# Shaping a nanobody interface against a WbuC cupin protein

The target is a WbuC cupin domain-containing protein, a cupin fold metalloprotein from Piscirickettsia. The site combines a beta strand with the neighbouring helical stretch at the protein's C-terminus.

Target sequence: MNTVIDQDLLYTLSAQAAALPRKRTHLNFHTDSHAQCHRLLIAIEPGSYVRPHYHADHEKDETLLILKGHLGLLYFDKSGTVTDTFILNPNNIIGTTIPHGQLHSVIALTPGTVFFESKAGPYHPPQPHEIAHFAPAENTPEADSYLQALSQLFDNQHLA

Starting nanobody (VHH, 125 residues): QVQLQESGGGLVQAGGSLRLSCTTSGFTRGMVFLSWFRQAPGEEREFVGEIRKSTGRTRYADSVKGRFTISRDNAKNTFYLQMNSLKTEDTAVYYCARGKLAYVGGSFKSVYDPWGQGTQVTVSS

The predicted pose of the binder on its target:
């Protein structure tokens, strides 16, 4: 396994993400989904929609560290109200830990956004109660409109 | 629970300056922006300005733009409203409020909870 995270790796992941319909990809440093410590890079591009969700498992706090670009992080309450926003970038808010049970989503605010993520394993698919039903499903016209609305929360000209 | 308390109000002559403080107590999570409002007798509360937690960017009502400035001191958990070139029409009770964004009718709208108790500003001619 490659032991170096360098600018060439980050660029390659961003190029891969940009080429995919969902506009994001990842690189796992753990062996497989059964590993007890998950460590990965996520490359995400503008236009990628991550449906709001949370992790119910008390061991699955997530730590994010931004390596390149600008990542918008949003917290929600159960009604779908945005209760916090953060802009992660390497020169300001570099990282955060998202507590288990916290409804959240991330959006790329700039092309070439890459972050590191760590959380406990093993991986389990999201349970229905862990997915935010106030938010549209991926790959729907409603999701496109919703993503645009989320993105505007970080835009100086359009904040409501 | 987050609680907000305004201070620094008082009597000032037209053309003068005043700085209001909004001190938060408790945890400051659950805030997208901090907004200032004012209310003159017999009128509804009107937006004065706000500061976004994530960016530090500010915006202002047209009636105060260029005269009022919002800032914060994270070490003191305090937000400020610096009011310069005060006019008699600036006389009001000034409130700070914690802002969040609710998705209504296909767009996000500002909602405010909690509100501070208010501080009186009186501008004499």
């Amino acid at each position: 396994m490659n032991t170096v995270i360098d600018q060439d790796l980050l660029y390659t992941l961003s190029a891969q993400a940009a080429a995919l319909p969902r506009k994001r990809t990842h690189l796992n440093f753990h062996t497989d989904s059964h590993a007890q410590c998950h460590r990965l890079l996520i490359a995400i591009e503008p236009g990628s929609y991550v449906r709001p969700h949370y992790h119910a498992d008390h061991e699955k706090d997530e730590t994010l560290l931004i390596l390149k670009g600008h990542l918008g992080l949003l917290y929600f309450d159960k009604s779908g109200t945005v209760t916090d926003t953060f802009i992660l970038n390497p020169n300001n808010i570099i990282g955060t830990t998202i507590p288990h049970g916290q409804l959240h989503s991330v959006i790329a605010l700039t092309p070439g956004t890459v972050f590191f993520e760590s959380k406990a394993g093993p991986y389990h698919p999201p349970q229905p109660h862990e997915i935010a039903h106030f938010a549209p499903a991926e790959n729907t016209p409603e999701a496109d409109s919703y993503l645009q609305a989320l993105s505007q929360l970080f835009d100086n000209q359009h904040l409501a | 629970q987050v609680q907000l308390q305004e201070s620094g109000g008082g009597l000032v002559q037209a053309g003068g300056s005043l700085r209001l403080s909004c001190t938060t107590s408790g945890f400051t999570r659950g805030m997208v922006f901090l907004s200032w409002f004012r209310q003159a007798p017999g009128e509804e509360r009107e937006f004065v300005g706000e500061i976004r937690k994530s960016t530090g960017r500010t915006r202002y009502a047209d009636s105060v733009k260029g005269r009022f400035t919002i800032s914060r001191d994270n070490a003191k958990n305090t937000f400020y409203l610096q009011m310069n070139s005060l006019k008699t029409e600036d006389t009001a009770v000034y409130y700070c409020a914690r802002g969040k964004l609710a998705y209504v009718g296909g767009s996000f709208k500002s909602v405010y909870d909690p509100w501070g108790q208010g501080t009186q500003v009186t501008v004499s001619s």

All structures here come from a model, and the effects on binding are computed from them rather than measured. Numbering is sequential along each chain, without an antibody scheme. Every substitution is in the binder and is made on the baseline, meaning the best design so far.

## CDR contacts along the strand and helix

Design 1 is R57H+L101D. In CDR2, R57 hydrogen-bonds to target N156, while L101 in CDR3 pairs its backbone with target V82 and rests against L153. The predicted consequence is roughly preserved binding, so the starting design remains the baseline. H57 still touches N156 without the hydrogen bond, and D101 keeps the leucine's contacts. Backbone pairing needs no particular side chain, which may explain the tolerance.

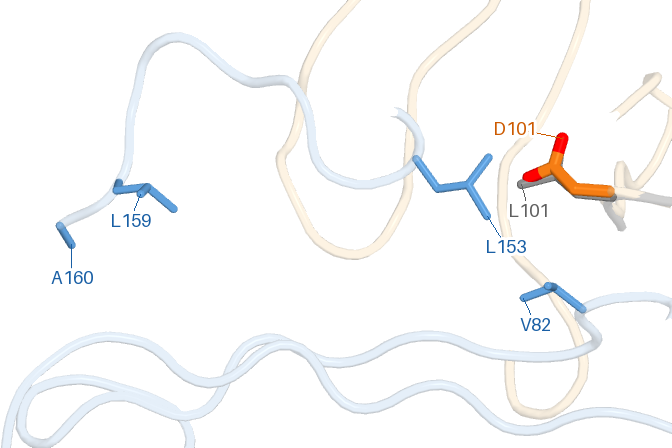
L101D near target V82, L153 and L159, with the old side chain gray, the new one orange and target residues blue. Only one of the repeated predictions is pictured each time, with dashes for its possible hydrogen bonds; some don't hold up in repeat predictions, and the text doesn't count them.

Design 2 is V32H+E50V. V32 in CDR1 lies against target V82, T83 and D84, and E50 in CDR2 grazes target L159. The expected effect is that binding gets weaker. H32 hydrogen-bonds to the T83 backbone and V50 meets target A160, but binder G30, M31 and K53 lose their polar links to the strand. Those losses may outweigh the gains, and the pair is dropped.

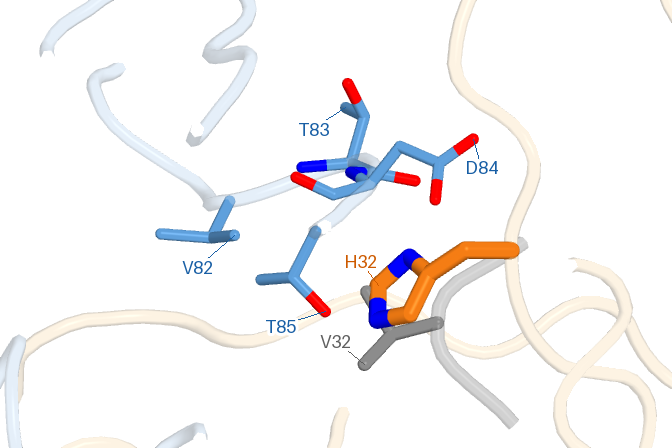
V32H beside target V82, T83, D84 and T85.

Design 3 is F108V. This CDR3 phenylalanine sits among target V82, Y146, A149, L150 and L153, where strand meets helix. Binding-wise, the variant is predicted to be severely impaired. The model finds no reliable placement for it, so there are no new contacts to read. Valine is probably too short to cover this hydrophobic patch.

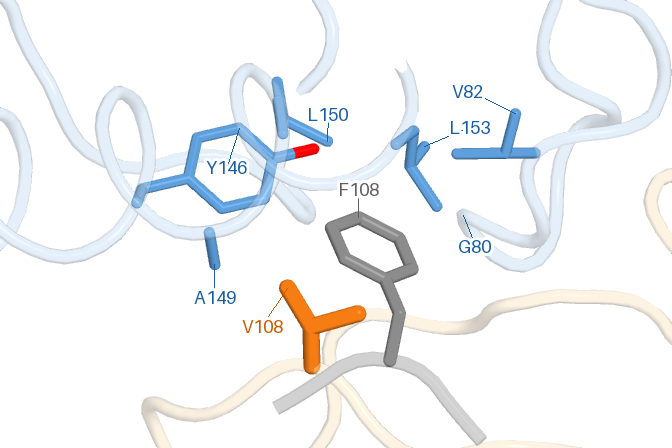
F108V among target V82, Y146, A149, L150 and L153.

Design 4, T55Y+F108R, replaces the same ring along with a CDR2 threonine that touches target I87. Carrying both, the binder forms a modelled interaction far weaker than the baseline's. Its position on the target is again uncertain. Burying arginine's charge in a nonpolar patch is plausibly costly, though the share due to T55Y is unknown.

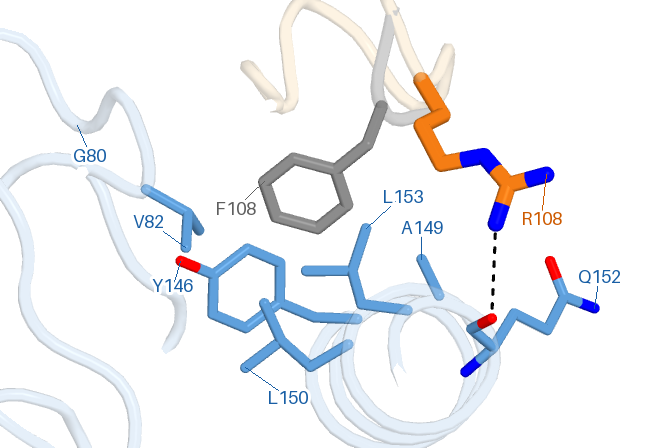
F108R with target V82, Y146, L150, Q152 and L153.

Design 5 changes G30, whose backbone hydrogen-bonds to target D84, and R57, the partner of target N156. The prediction for G30Y+R57H: essentially no change in binding, and the baseline stays. Both new side chains only brush the target, and the hydrogen bond from binder S54 to target T85 also goes. These polar contacts therefore look dispensable here.

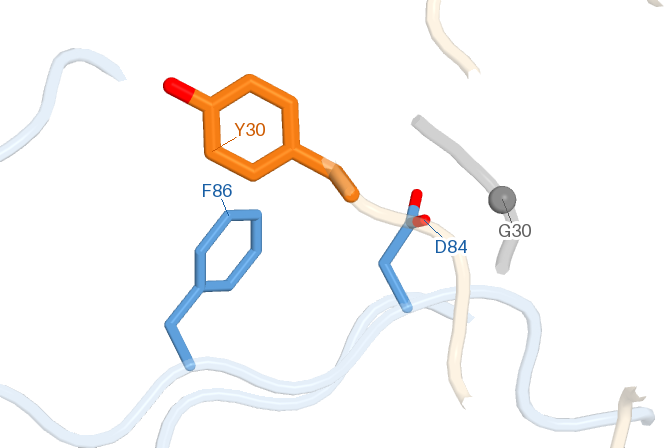
G30Y near target D84 and F86, with the old binder superimposed on the new pose.

Design 6 is V32S+K109M. V32 leans on the target strand, whereas K109 in CDR3 has no stable contact. Scoring the pair predicts poorer binding, so it is set aside. S32 hardly reaches the strand, and binder K53 loses its salt bridge to target D84, although binder K100 gains one to D77. The small, polar serine probably cannot replace valine's packing, but its effect is not isolated.

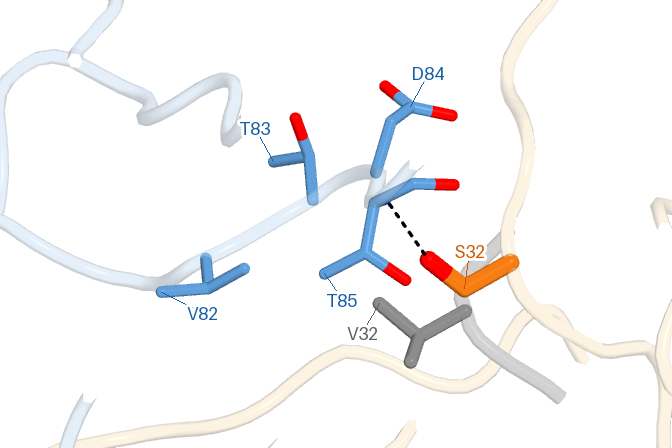
V32S beside target V82, T83, D84 and T85.

## CDR2, CDR3 and the target's C-terminal region

Design 7 is R52Y, at a CDR2 arginine that rests on target L159. The computed consequence is strengthened binding, and this becomes the baseline. Y52 lies against target Q157, while binder S54 loses its hydrogen bond to T85 and binder T55 leaves I87. A rigid aromatic ring may suit this surface better than a flexible, charged chain.

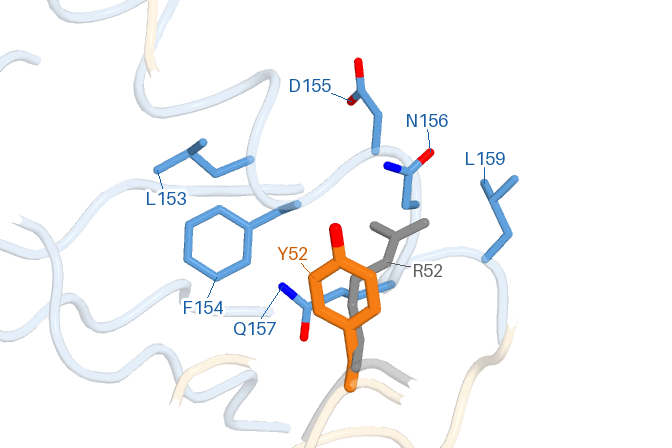
R52Y near target L153, N156, Q157 and L159.

Design 8, Y52R+K100G, removes that ring from target Q157 and a CDR3 lysine from target T81 and T83. The expected effect is that binding gets weaker. R52 hydrogen-bonds to the backbone of target L153, and G100 makes only glancing contact with the strand. Both substitutions give up packing, and glycine may also loosen the loop, so either could contribute.

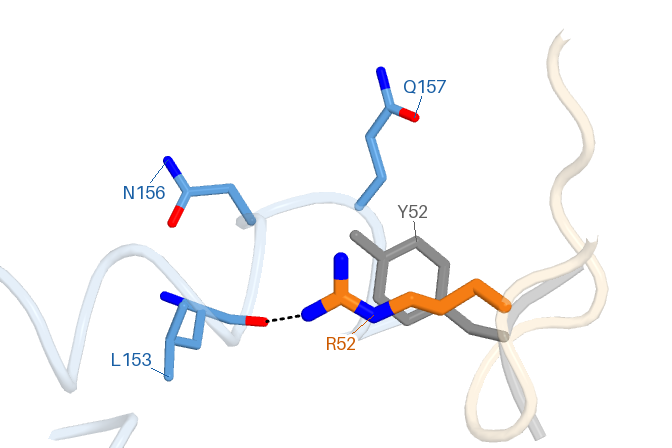
Y52R near target L153, N156 and Q157.

Design 9 is T55P+F108M. In this baseline T55 touches target Q157, and F108 still fills the hydrophobic patch. In predicted binding, the variant is greatly impaired. The binder shifts, bringing P55 against target I87, F154 and N156 and taking binder Y52 off Q157. M108 retains only A149 and L150. Thinner coverage of the patch and a proline-constrained CDR2 are both plausible causes.

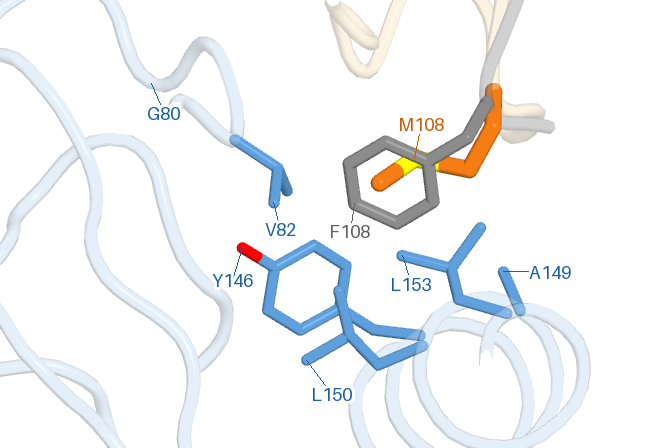
F108M among target V82, Y146, A149, L150 and L153.

## The strand and the adjoining hydrophobic patch

Design 10 makes V32H alone on the R52Y baseline, replacing the valine that contacts target V82, T83 and D84. With it, the binder's computed interaction is weaker than the baseline's. H32 hydrogen-bonds to target T85 and binder T28 to D84, but the strand links from binder G30, M31 and K53 disappear, as in design 2. In this setting, the larger ring seems to fit only at its neighbours' expense.

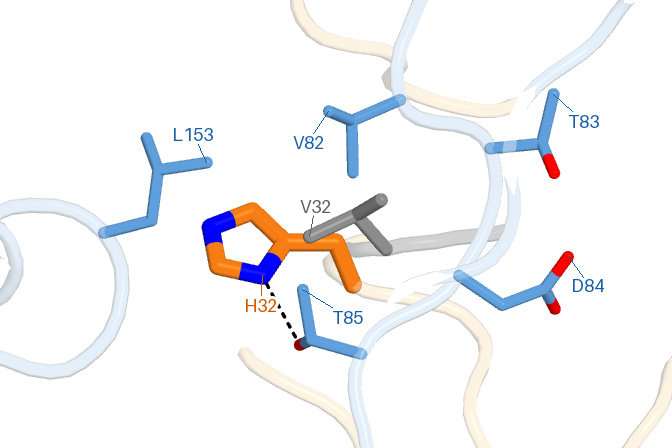
V32H with target V82, T83, D84, T85 and L153.

Design 11 is F108M alone, at the ring that spans target strand and helix. Scoring predicts poorer binding to the target. M108 reaches A149 and L150 but misses V82, Y146 and L153, so hydrophobicity without the ring's breadth appears insufficient. The loss is smaller than in design 9, which implies that T55P adds harm there.

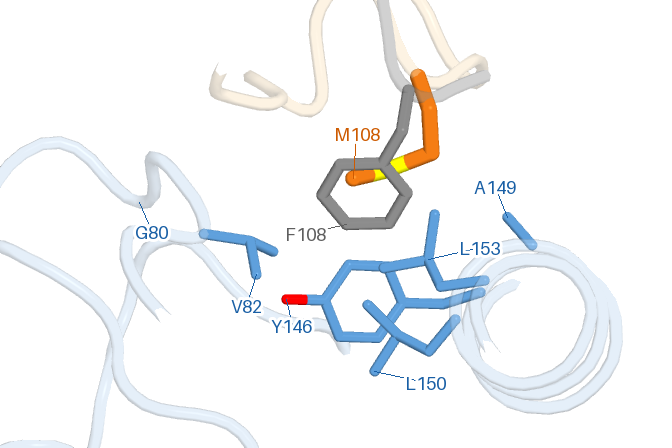
F108M with target G80, V82, Y146, A149, L150 and L153.

Design 12 alters M31 in CDR1, which pairs backbones with target T83, and G106 in CDR3, which skims target A149. The prediction for M31Q+G106F: a worse binder. Q31 loses the backbone pairing, binder K100 comes off T83, and F106 gains no real contact despite its size. A disturbed strand interface is a reasonable explanation, though neither substitution is tested alone.

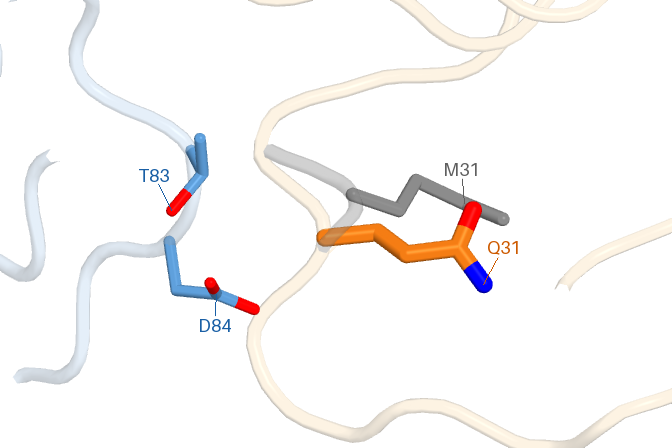
M31Q beside target T83 and D84.

Design 13 is R59Q+L101A. R59 in CDR2 has no persistent contact, and L101 pairs with the backbone of target V82 and touches L153. The modelled consequence is strengthened binding, so both join R52Y in the baseline. A101 keeps the leucine's contacts, and Q59 only grazes target N156. Elsewhere, binder V32 and K53 reach target T85 and binder F33 reaches L159, while Y52 loses target Q157 and F108 loses Y146. A smaller residue at 101 may let the binder settle closer, but the contacts do not show which substitution is responsible.

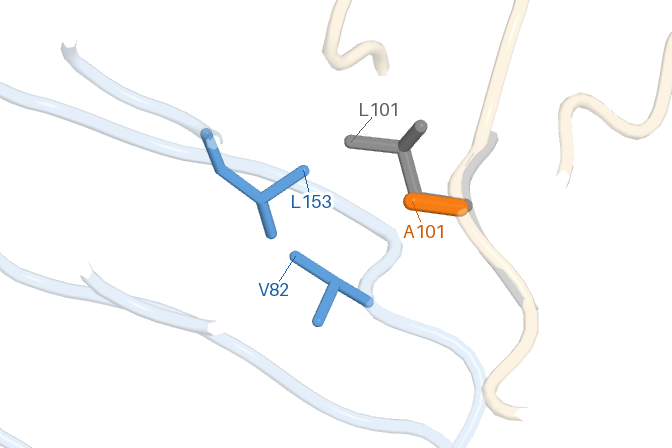
L101A beside target V82 and L153.

Design 14 is Y52R+A101L, leaving R59Q as the only difference from the start. Y52 now rests on target N156, and A101 contacts V82 and L153. The predicted effect is weaker binding, so Y52 and A101 stay. R52 hydrogen-bonds to N156 and the L153 backbone, and L101 keeps alanine's partners, yet the recently gained T85 and L159 contacts vanish. R59Q alone apparently cannot account for the progress, and added hydrogen bonds need not mean a better interface.

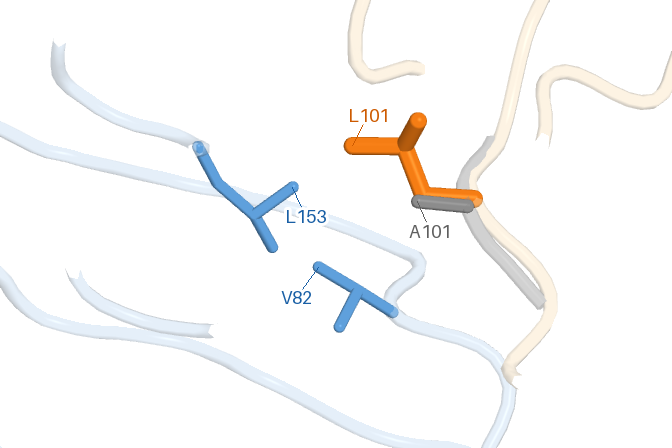
A101L beside target V82 and L153.

## CDR1 and CDR2 along the strand

Design 15 is V32H+K53W. V32 lies along target V82 through T85, and K53 in CDR2 forms a salt bridge with D84 and a hydrogen bond to the T85 backbone. Binding-wise, the variant is predicted to be improved, and it becomes the baseline.

The binder shifts on the target. H32 takes over backbone pairing with T83 from binder M31, hydrogen-bonds to T85 and presses against T85 and L153. W53 rests on target F86, M31 replaces G30 as a backbone partner for D84, and binder S54 bonds to the backbone of target I87. Both earlier H32 designs lose the K53 salt bridge, so tryptophan may offer packing that suits the new arrangement. However, K53W is never tested alone, and the baseline has also changed since those designs.

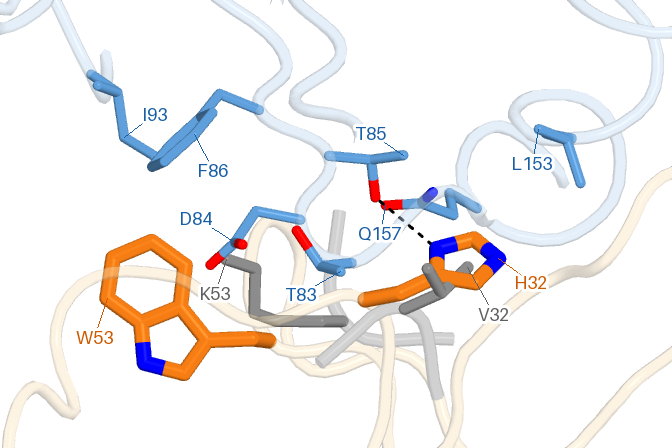
V32H+K53W with target T83, D84, T85, F86 and L153.

Design 16 is M31L, at the residue whose backbone now bonds to target D84. Carrying it, the binder forms a predicted interaction that about matches the baseline's, and M31 is retained. L31 only brushes T83, D84 and T85. With backbone pairing now at position 32, position 31 seems to contribute little.

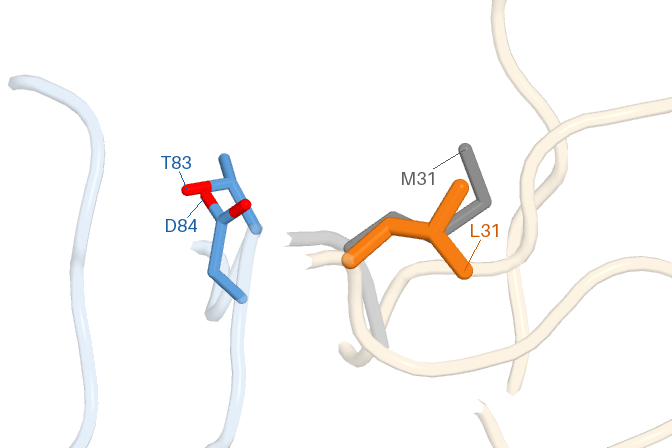
M31L beside target T83 and D84.

Design 17 changes G30, in faint contact with target D84 and F86, and H32, bonded to T83 and T85. The prediction for G30S+H32L: no appreciable change in binding, so the baseline holds. L32 keeps the backbone pairing and T85 packing but lacks the T85 hydrogen bond. S30 bonds to D84 and touches F86, and binder F47 and E50 pick up target H158, while binder Y52 and S54 lose contacts. The gains and losses plausibly cancel.

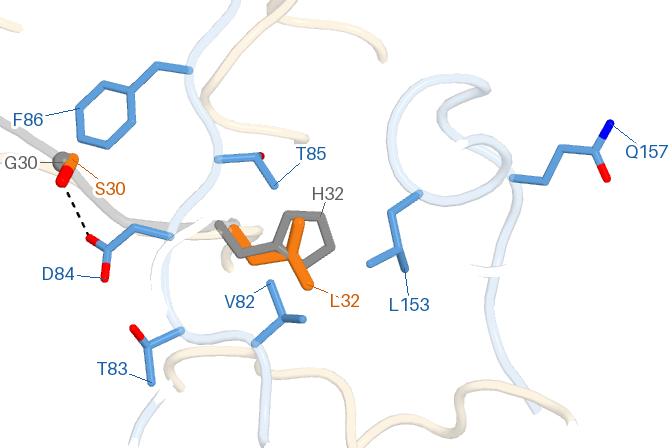
G30S+H32L with target T83, D84, T85, F86 and L153.

Design 18 is H32T, replacing the ring that lies against target T85 and L153. Scoring it predicts poorer binding, so histidine stays. T32 hydrogen-bonds to the backbone of target T83 and D84, but its own backbone no longer pairs with T83. Binder W53 and S54 leave target F86, and Y52 leaves Q157. The shorter side chain seems unable to support the arrangement that seats CDR2.

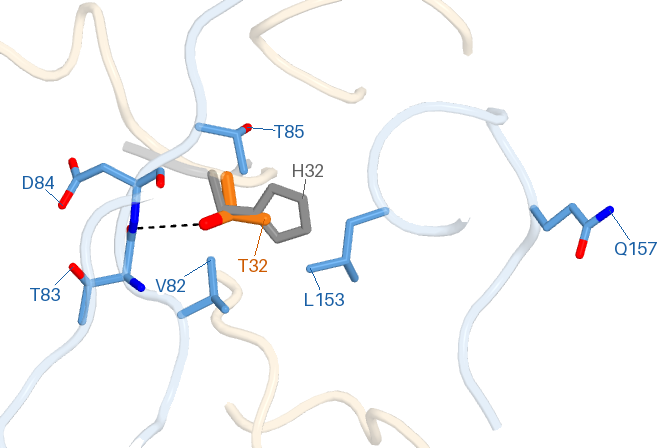
H32T with target T83, D84, T85, L153 and Q157.

## The whole interface

The best overall is design 15, which carries V32H+R52Y+K53W+R59Q+L101A. Its interface is modelled with confidence, and its predicted binding is far better than the starting design's.

Final sequence: QVQLQESGGGLVQAGGSLRLSCTTSGFTRGMHFLSWFRQAPGEEREFVGEIYWSTGRTQYADSVKGRFTISRDNAKNTFYLQMNSLKTEDTAVYYCARGKAAYVGGSFKSVYDPWGQGTQVTVSS

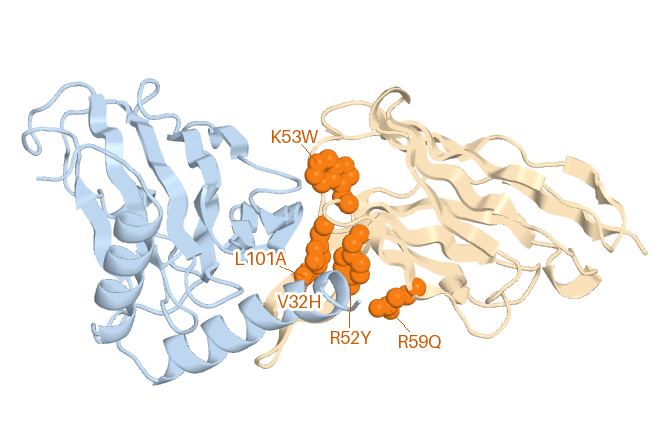
The final complex, with the target pale blue, the binder pale orange and side chains that differ from the start as orange spheres.

Above all, the predictions favor a broad aromatic side chain at binder position 108, where phenylalanine covers target V82, Y146, A149, L150 and L153. Binder Y103 borders that patch. Along the strand, they favor backbone pairing from positions 101 and 32 to target V82 and T83, accompanied by K100 packing and a salt bridge from binder R98 to target D84. Small alanine serves at 101, alongside Q59. In CDR2 the preference is aromatic, with Y52 against target N156 and Q157, and W53 against F86 when introduced with H32.

Position 32 depends on its surroundings. Valine is preferred in the designs with K53, whereas with W53 the predictions favor histidine, or leucine accompanied by S30. They argue against valine, methionine or arginine at 108, short polar residues at 32, proline at 55 and a return to arginine at 52.